The starting design is a 113-residue nanobody directed at a hypervirulence associated TUDOR domain-containing protein from Gammaproteobacteria. It lies against the target's strands and neighbouring loops, using its CDR loops and part of its framework. The poses and every shift in binding described here are computed, and none has been checked by experiment.

Target, possibly one domain of the protein: MRDRVRLNPGEELKLEGSRTKGPLGETEIDTYSVINKAGEVVGSVVHSDHTAIKGFKRTQTLVQKDAEGSVLVDKRW

Starting nanobody: DVQLVESGGGLVQPGGSLRLSCAASESIFSIGSMAWYRQGPGEQRELVAVIYNRGTTLYADSVKGRFTISRDNAKNMVYLLMSNLRPEDTAVYYCNRDEGSPWGQGTQVTVSS

Computed backbone of the complex, before any changes:
Amino acid sequence: MRDRVRLNPGEELKLEGSRTKGPLGETEIDTYSVINKAGEVVGSVVHSDHTAIKGFKRTQTLVQKDAEGSVLVDKRW
Amino acid sequence: DVQLVESGGGLVQPGGSLRLSCAASESIFSIGSMAWYRQGPGEQRELVAVIYNRGTTLYADSVKGRFTISRDNAKNMVYLLMSNLRPEDTAVYYCNRDEGSPWGQGTQVTVSS
């Protein structure tokens, strides 16, 4: 998922939380902060990863927002 | 970019075991979920096993009960322990974070009597 995030030079992702859904934990939802060189939070990323038990296929979503809450990236694959 | 290098393949008899390794060039904690895929001769690449950041594992029905995916975040490693191998498990095995990321060279597993 990281290569689908818009990072300016020096920005990094920090995992803030992770949780699972479904009876087998087949959906994982990870929440990140985008941190600049100065250590400031300048955005957020929410990534979901779902593995369908029937057919065994992965589907992922990614939503990145800036510090003002505007959507920068909204992808599904 | 994160580079992933697969190893541990080889020739093994039916019923045998192998452990595949996937070495990452940087922390796999920041990568997120990891998976093993395989591609047999003349076949499309298929998902075999998934391990999420929280450690949840999921397996294709064809390998459930025989294969175990694991991760070692301290060593930046992902593993696939394969037991009770069958000829139909013959394939090139790849690790990857998702299907849209670059693929490594893979590691060949051949199960032959």
């Amino acid at each position: 998922m990281r290569d689908r995030v818009r990072l300016n030079p020096g920005e990094e992702l920090k995992l803030e939380g992770s949780r699972t859904k479904g009876p087998l934990g087949e959906t994982e939802i990870d929440t990140y902060s985008v941190i600049n060189k100065a250590g400031e939070v300048v955005g957020s990323v929410v990534h979901s990863d779902h593995t369908a038990i029937k057919g065994f296929k992965r589907t992922q979503t990614l939503v990145q927002k800036d510090a003002e809450g505007s959507v920068l990236v909204d992808k599904r694959w | 970019d994160v580079q992933l290098v697969e190893s541990g393949g080889g020739l093994v008899q039916p019923g045998g075991s192998l452990r595949l390794s996937c070495a990452a060039s940087e922390s796999i904690f920041s990568i997120g979920s990891m998976a093993w895929y395989r591609q047999g001769p003349g076949e499309q690449r298929e998902l075999v096993a998934v391990i999420y950041n929280r450690g949840t594992t999921l397996y294709a029905d064809s390998v459930k009960g025989r294969f175990t995916i694991s991760r070692d975040n301290a060593k930046n490693m992902v593993y696939l322990l394969m037991s009770n191998l069958r000829p139909e498990d013959t394939a090139v095995y790849y690790c990857n974070r998702d299907e849209g990321s670059p693929w490594g060279q893979g590691t060949q597993v051949t199960v032959s009597s």

Numbering runs sequentially along each chain, without an antibody scheme. The binder's CDR2 meets the target around Glu26, Glu28 and Thr51, while CDR3 reaches its N-terminus. Binder Ser33 and Tyr37 hydrogen-bond to target Arg58, and binder Leu47 and Ala60 rest against target Phe56. Each round makes substitutions in the reference, the best design so far.

Round 1 makes Tyr52Phe and Asn53Gly. Binder Tyr52 lies against target Glu26, Thr27, Glu28 and Asp49, and hydrogen-bonds to Thr51 and the backbones of Glu26, Asp49 and Thr51. Binder Asn53 bonds to target Glu28 through its backbone. Following these substitutions, predicted binding is greatly reduced, and no reliable pose emerges. Phenylalanine lacks the hydroxyl and glycine loosens the loop, so either could be responsible.

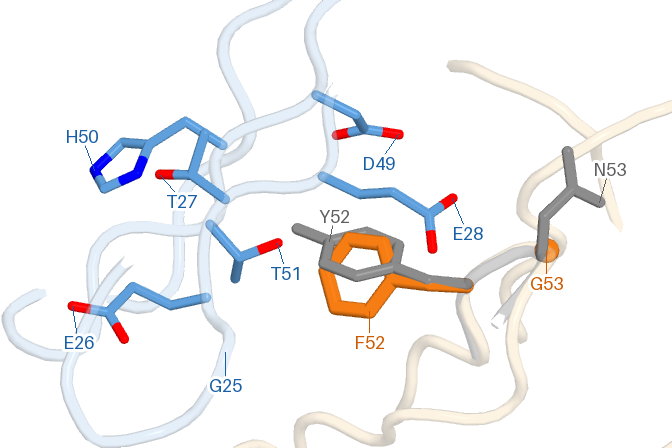
Tyr52Phe and Asn53Gly, overlaid on the earlier pose near target Glu26, Glu28 and Thr51, with old side chains gray, new ones orange and target residues blue. These views use one predicted model apiece and draw its polar contacts as dashes; the text counts only contacts that most of the models share.

Round 2 combines Tyr52Trp, in that same network, with Arg97Phe, where the binder's backbone hydrogen-bonds to target Arg58. Set against the reference, the variant is predicted to bind far more weakly. Its position on the target is uncertain. Tryptophan may be too bulky for the tyrosine site, though the lost charge at 97 could also matter.

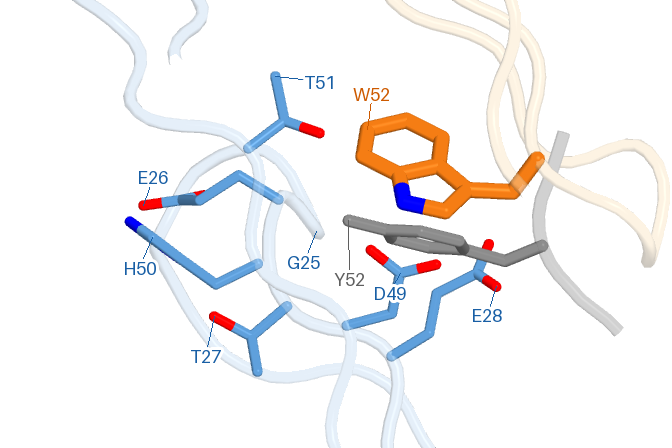
Tyr52Trp among target Glu26, Glu28, Asp49 and Thr51.

Round 3 brings Val50Leu and Asp98Glu. Binder Val50 only grazes target Thr51, Phe56 and Arg58. Binder Asp98 forms a salt bridge with target Arg4, bonds to the Met1 backbone and sits near the like charge of Asp3. From what the model says, the pair likely diminishes binding. Yet Leu50 now rests on target Arg58, and Glu98 keeps the old contacts while adding hydrogen bonds to Gln60 and Trp77. The contacts do not explain the loss.

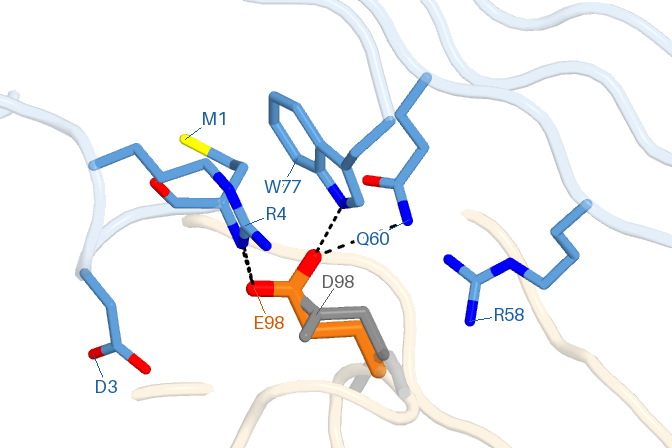
Asp98Glu beside target Met1, Arg4, Gln60 and Trp77.

Round 4 tests Tyr52Met alone, replacing the ring that lies along target Glu26 to Glu28. Versus the reference, it is predicted to bind worse, and it finds no dependable pose. A flexible, nonpolar chain probably cannot reproduce tyrosine's flat packing and hydrogen bonding.

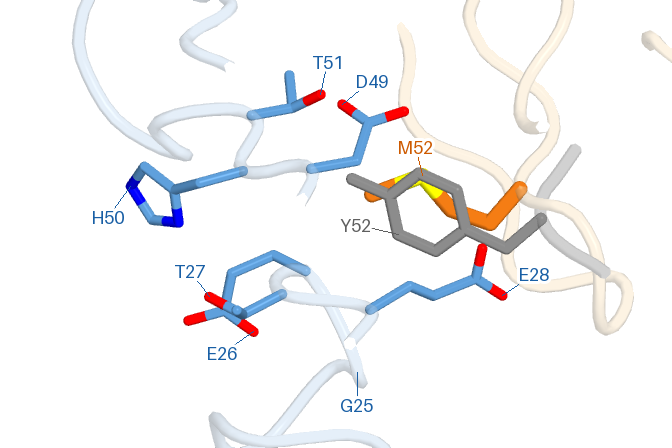
Tyr52Met near target Glu26, Thr27, Asp49 and Thr51.

Round 5 introduces Asn53Asp and Arg97Glu, at residues whose backbones bond to target Glu28 and Arg58, respectively. With these, the modelled binder appears to hold the target far less tightly. Its placement is unresolved. Both add negative charge, and repulsion from target Glu28 and Asp30 near 53, or Asp3 near 97, is plausible.

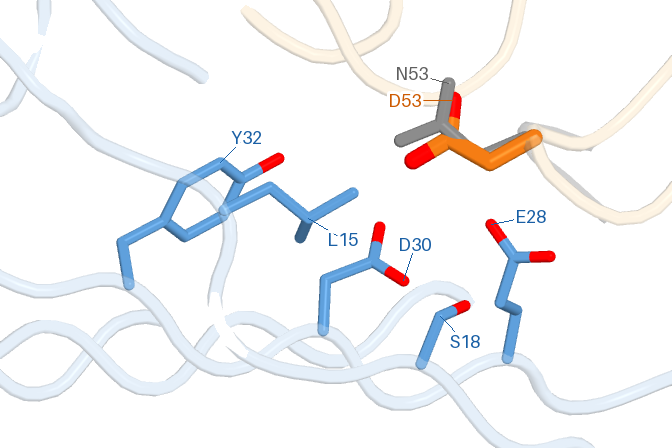
Asn53Asp, overlaid on the earlier pose, with target Glu28, Asp30 and Tyr32.

Round 6 makes Leu58Gly and Tyr59Gly. Binder Leu58 contacts target Glu26, Thr51 and Phe56, whereas Tyr59 just brushes Phe56. Computationally, this binder compares very unfavorably with the reference and has no convincing pose. Removing the leucine probably leaves a gap, and consecutive glycines may also destabilize the nanobody's strand.

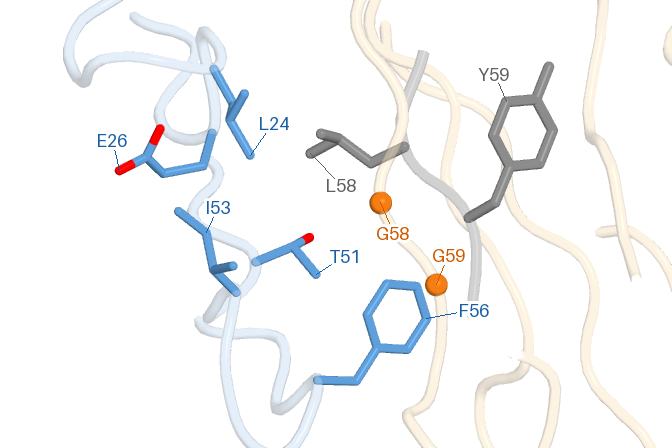
Leu58Gly and Tyr59Gly facing target Glu26, Thr51 and Phe56.

Round 7 tries Asp98Tyr, replacing the binder's partner for target Arg4 and the Met1 backbone. Following this substitution, predicted binding is sharply reduced, with no trustworthy pose. Losing the salt bridge may be costly in this design, or the tyrosine hydroxyl may be hard to accommodate.

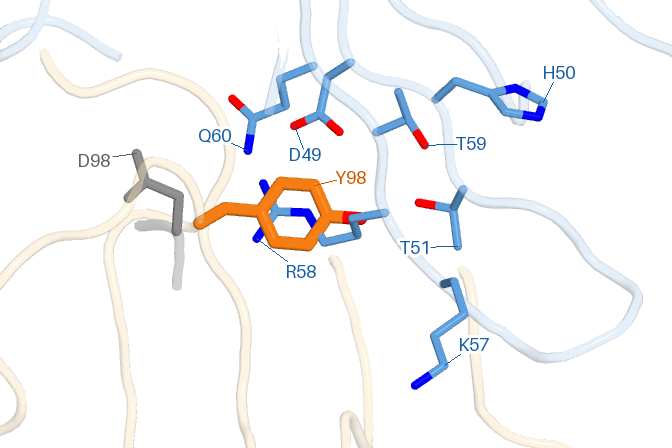
Asp98Tyr, overlaid on the earlier pose, with target Asp49, Arg58 and Gln60.

Round 8 makes Ser101Leu, at a binder residue only marginally in contact with target Asp3. Of the variant and the reference, the variant is the weaker predicted binder. Leucine makes the same faint contact, so the interface offers no clear explanation.

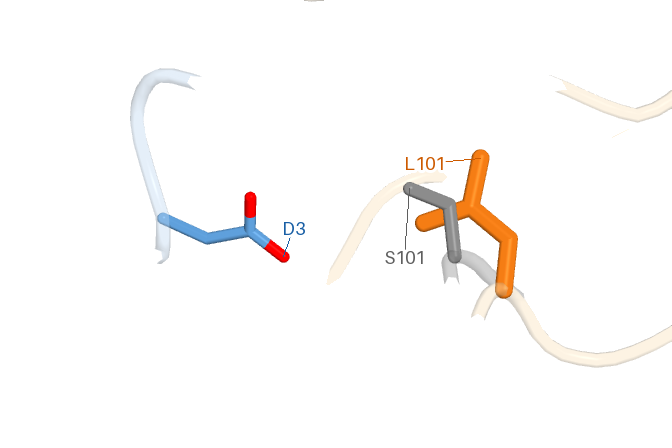
Ser101Leu next to target Asp3.

Round 9 tests Arg54Tyr. Binder Arg54 lies against target Ser18, Arg19 and Glu28, bonds to the Ser18 backbone, and uses its own backbone to bond to Glu28. According to the model, the substitution likely has little effect on binding, and the reference stays. Tyr54 retains the Ser18 packing and the backbone bond to Glu28, which suggests that arginine's other contacts are dispensable.

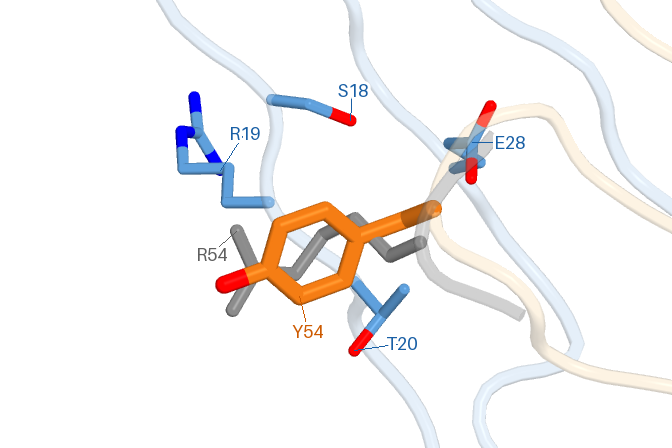
Arg54Tyr alongside target Ser18, Arg19 and Glu28.

Round 10 pairs Tyr52Phe with Asp98Asn, at the residues that bond to target Thr51 and Arg4, respectively. Versus the reference, the pair is predicted to bind much worse. No pose is well supported. Each substitution roughly preserves shape while removing a hydroxyl or a charge, so lost polar interactions are the likely cause, though their shares are unknown.

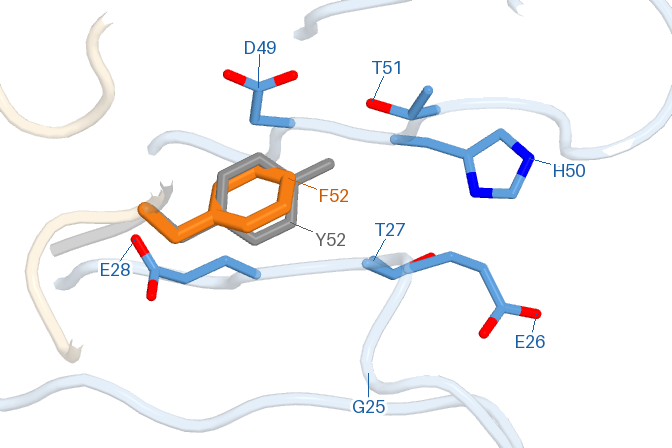
Tyr52Phe, overlaid on the earlier pose, near target Glu26, Asp49 and Thr51.

Round 11 makes Arg54Ser and Tyr59Phe. The arginine spans target Ser18, Arg19 and Glu28, and the tyrosine skims Phe56. With both substitutions, the binder appears in the model to bind more tightly, and it becomes the reference. Ser54 keeps the backbone bond to target Glu28 and adds a second hydrogen bond to it, while Phe59 remains peripheral. A short donor may suit that carboxylate, but neither substitution is tested alone.

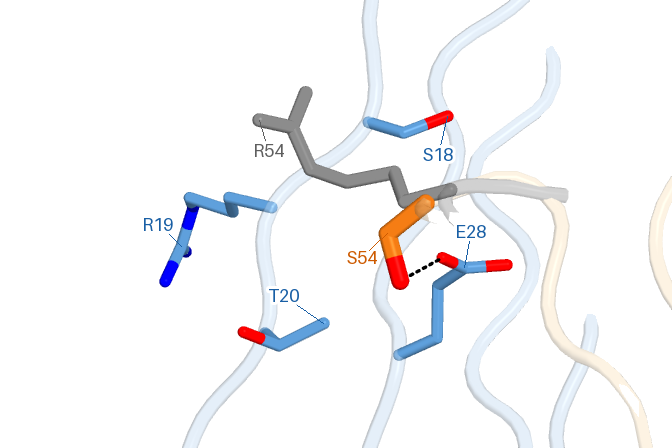
Arg54Ser with target Ser18, Arg19 and Glu28.

Round 12 introduces Gly100Asp, where the glycine scarcely reaches target Asp3 and Arg4. Computationally, this binder compares favorably with the reference and replaces it. Asp100 itself makes only slight contact with target Arg4 and Trp77. Elsewhere, binder Asp98 gains a hydrogen bond to target Trp77, binder Ile31 pairs backbones with Met1, and binder Glu26 recovers a salt bridge to Arg2 seen in the starting design. Binder Ser33 loses its bond to target Arg58. The benefit may be indirect, through a stiffer CDR3 or added negative charge near Arg4.

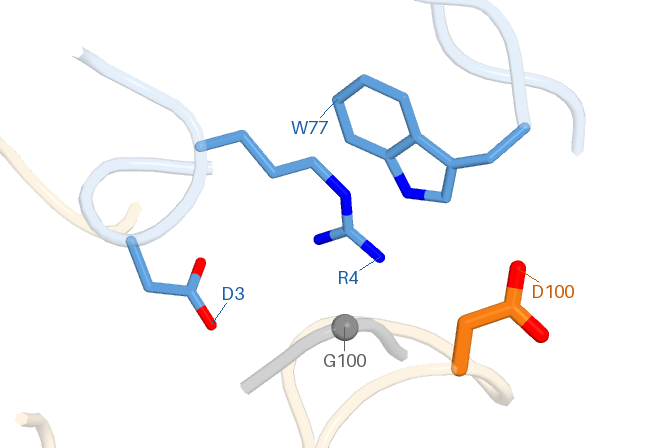
Gly100Asp near target Asp3, Arg4 and Trp77.

Round 13 combines Phe59Val and Asp98Phe. Binder Phe59 hardly meets target Phe56, while Asp98 now bridges to Arg4 and both bonds to and leans on Trp77. Following these substitutions, predicted binding is enhanced, and both pass into the reference.

Val59 stays marginal, but Phe98 nestles against target Met1, Arg4, Gln60 and Trp77. Binder Ala35, Leu47 and Val50 gain packing on target Arg58, Lys57 and Thr51, respectively, while the binder's Glu26 salt bridge and Ile31 bond to Met1 disappear. The ring plausibly fills a partly nonpolar patch, although Val59 may contribute. The contrast with Asp98Tyr could reflect the absent hydroxyl, or Asp100 now supplying a charge near target Arg4.

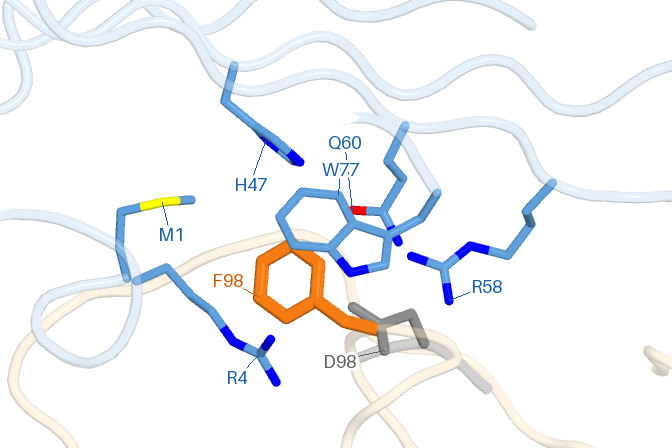
Asp98Phe among target Met1, Arg4, Gln60 and Trp77.

Round 14 makes Ser30Arg and Tyr52Lys. Binder Ser30 has no persistent target contact, and Tyr52 still holds its network around target Glu26, Asp49 and Thr51. Measured against the reference in the model, the variant binds far more weakly and cannot be placed with confidence. Despite the nearby acids, lysine's charge probably cannot replace the ring and hydroxyl. The effect of Arg30 is not separable.

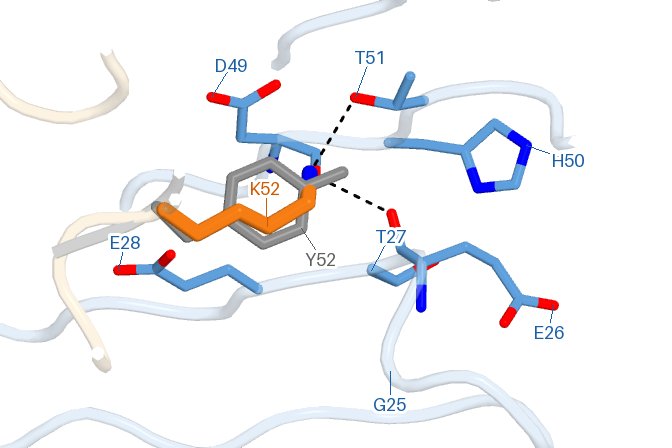
Tyr52Lys near target Glu26, Glu28, Asp49 and Thr51.

Round 15 brings Ile31Tyr and Ser33Phe. Binder Ile31 makes a backbone bond to target Tyr32, and Ser33 sits against target Asp49, bonding to it and Arg58. From what the model says, the pair likely diminishes binding greatly. Tyr31 has no lasting contact, and Phe33 lies on target His47 and Asp49 without the hydrogen bonds. The packing gained by binder Ala35, Leu47 and Val50 also goes, suggesting that the added bulk props the surfaces apart.

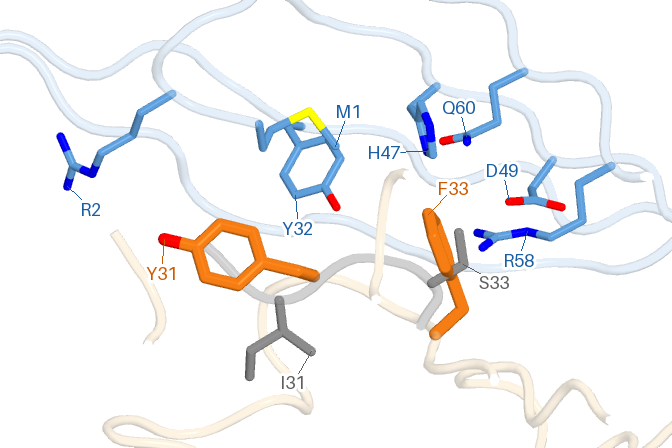
Ser33Phe and Ile31Tyr with target Tyr32, His47, Asp49 and Arg58.

Round 16 tests Asn53Tyr and Thr56Gln. In this reference, binder Asn53 bonds to target Asp30 and Tyr32 as well as Glu28, and Thr56 rests on target Gly25. Versus the reference, the pair is predicted to bind much worse. Tyr53 keeps the backbone bond to Glu28 but trades the others for packing on target Leu15 and Ser18. Gln56 adds a bond to the target's Leu24 backbone, and binder Phe98 reaches His47. However, binder Leu47 and Val50 lose packing, and binder Arg97 loses a salt bridge to target Asp3. The new contacts apparently do not repay these losses.

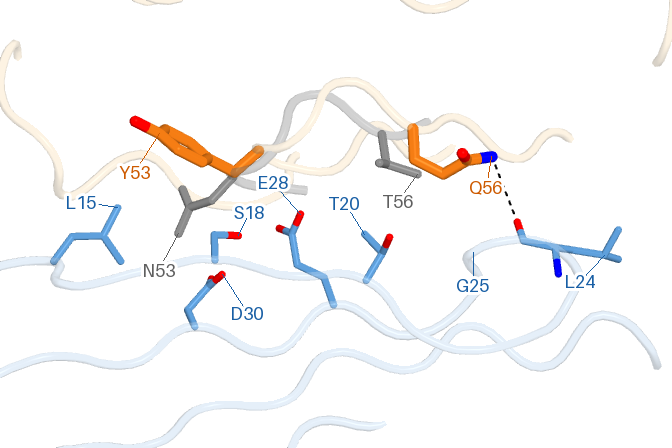
Asn53Tyr and Thr56Gln near target Leu15, Ser18, Leu24 and Asp30.

Round 17 combines Tyr52Trp with Phe98Leu, altering the ring beside target Thr51 and the ring against Arg4 and Trp77. With these, the binder is predicted to bind far less tightly, and no credible pose remains. Tryptophan may again misfit, and leucine offers less flat surface, but the two effects cannot be told apart.

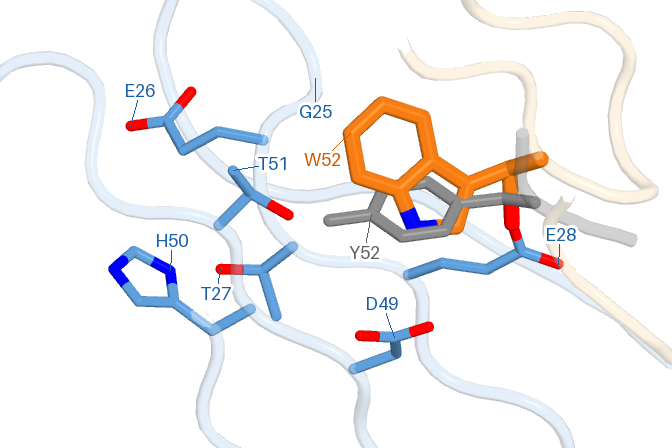
Tyr52Trp beside target Glu26, Thr27, Asp49 and Thr51.

Round 18 makes Asn53Asp and Leu58Val. The asparagine bonds to target Glu28, Asp30 and Tyr32, and the leucine covers target Leu24, Glu26, Thr51 and Phe56. Computationally, this binder fares much worse than the reference, and its pose is undetermined. Aspartate would put a negative charge beside two target acids, while valine may be too short to fill the leucine's place.

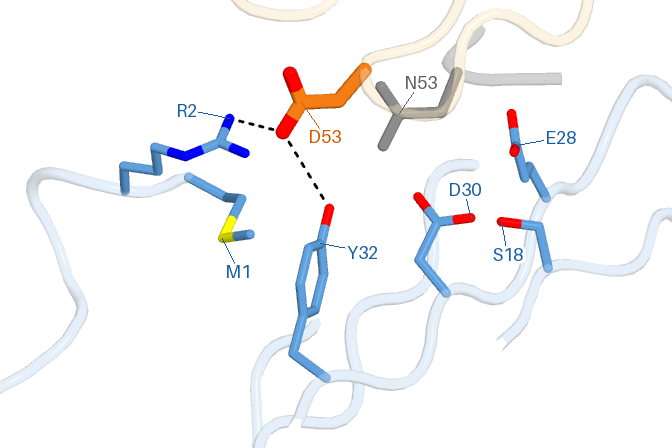
Asn53Asp with target Glu28, Asp30 and Tyr32.

The best design overall comes from round 13 and differs from the start by Arg54Ser, Tyr59Val, Asp98Phe and Gly100Asp. It is predicted to bind far better than the starting nanobody, though its modelled interface is only moderately certain.

Final nanobody: DVQLVESGGGLVQPGGSLRLSCAASESIFSIGSMAWYRQGPGEQRELVAVIYNSGTTLVADSVKGRFTISRDNAKNMVYLLMSNLRPEDTAVYYCNRFEDSPWGQGTQVTVSS

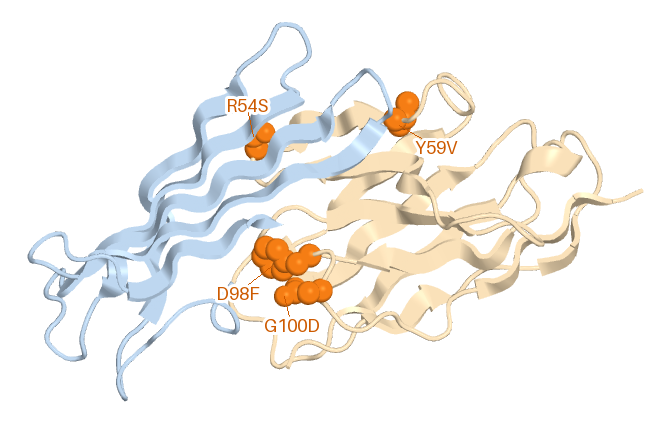
The final complex, with the target pale blue, the binder pale orange and side chains that differ from the start as orange spheres.

For this target, the predictions favor a CDR2 built around Tyr52, whose ring and hydroxyl engage target Glu26 to Glu28, Asp49 and Thr51. Every variant replacing it fares worse, though only methionine is tested alone. Next to it, they favor neutral hydrogen-bonding side chains, Asn53 and Ser54, facing target Glu28 and Asp30. Binder Leu58 and Leu47 supply nonpolar cover for target Phe56, while the small Ser33 and framework Tyr37 bond to target Arg58. Binder position 59 is peripheral and accepts phenylalanine or valine.

In CDR3, the favored arrangement sets Phe98 against target Met1, Arg4, Gln60 and Trp77, with charged partners on either side. In the final model, binder Arg97 pairs with target Asp3, binder Asp100 with target Arg4 and Trp77, and binder Ser101 bonds to Arg4. The predictions discourage leucine at 101 and removing the acid at 98 with no other nearby. On the evidence of paired substitutions, they also discourage acids at 53 and 97, bulky rings at 31, 33 and 53, and shortening Leu58.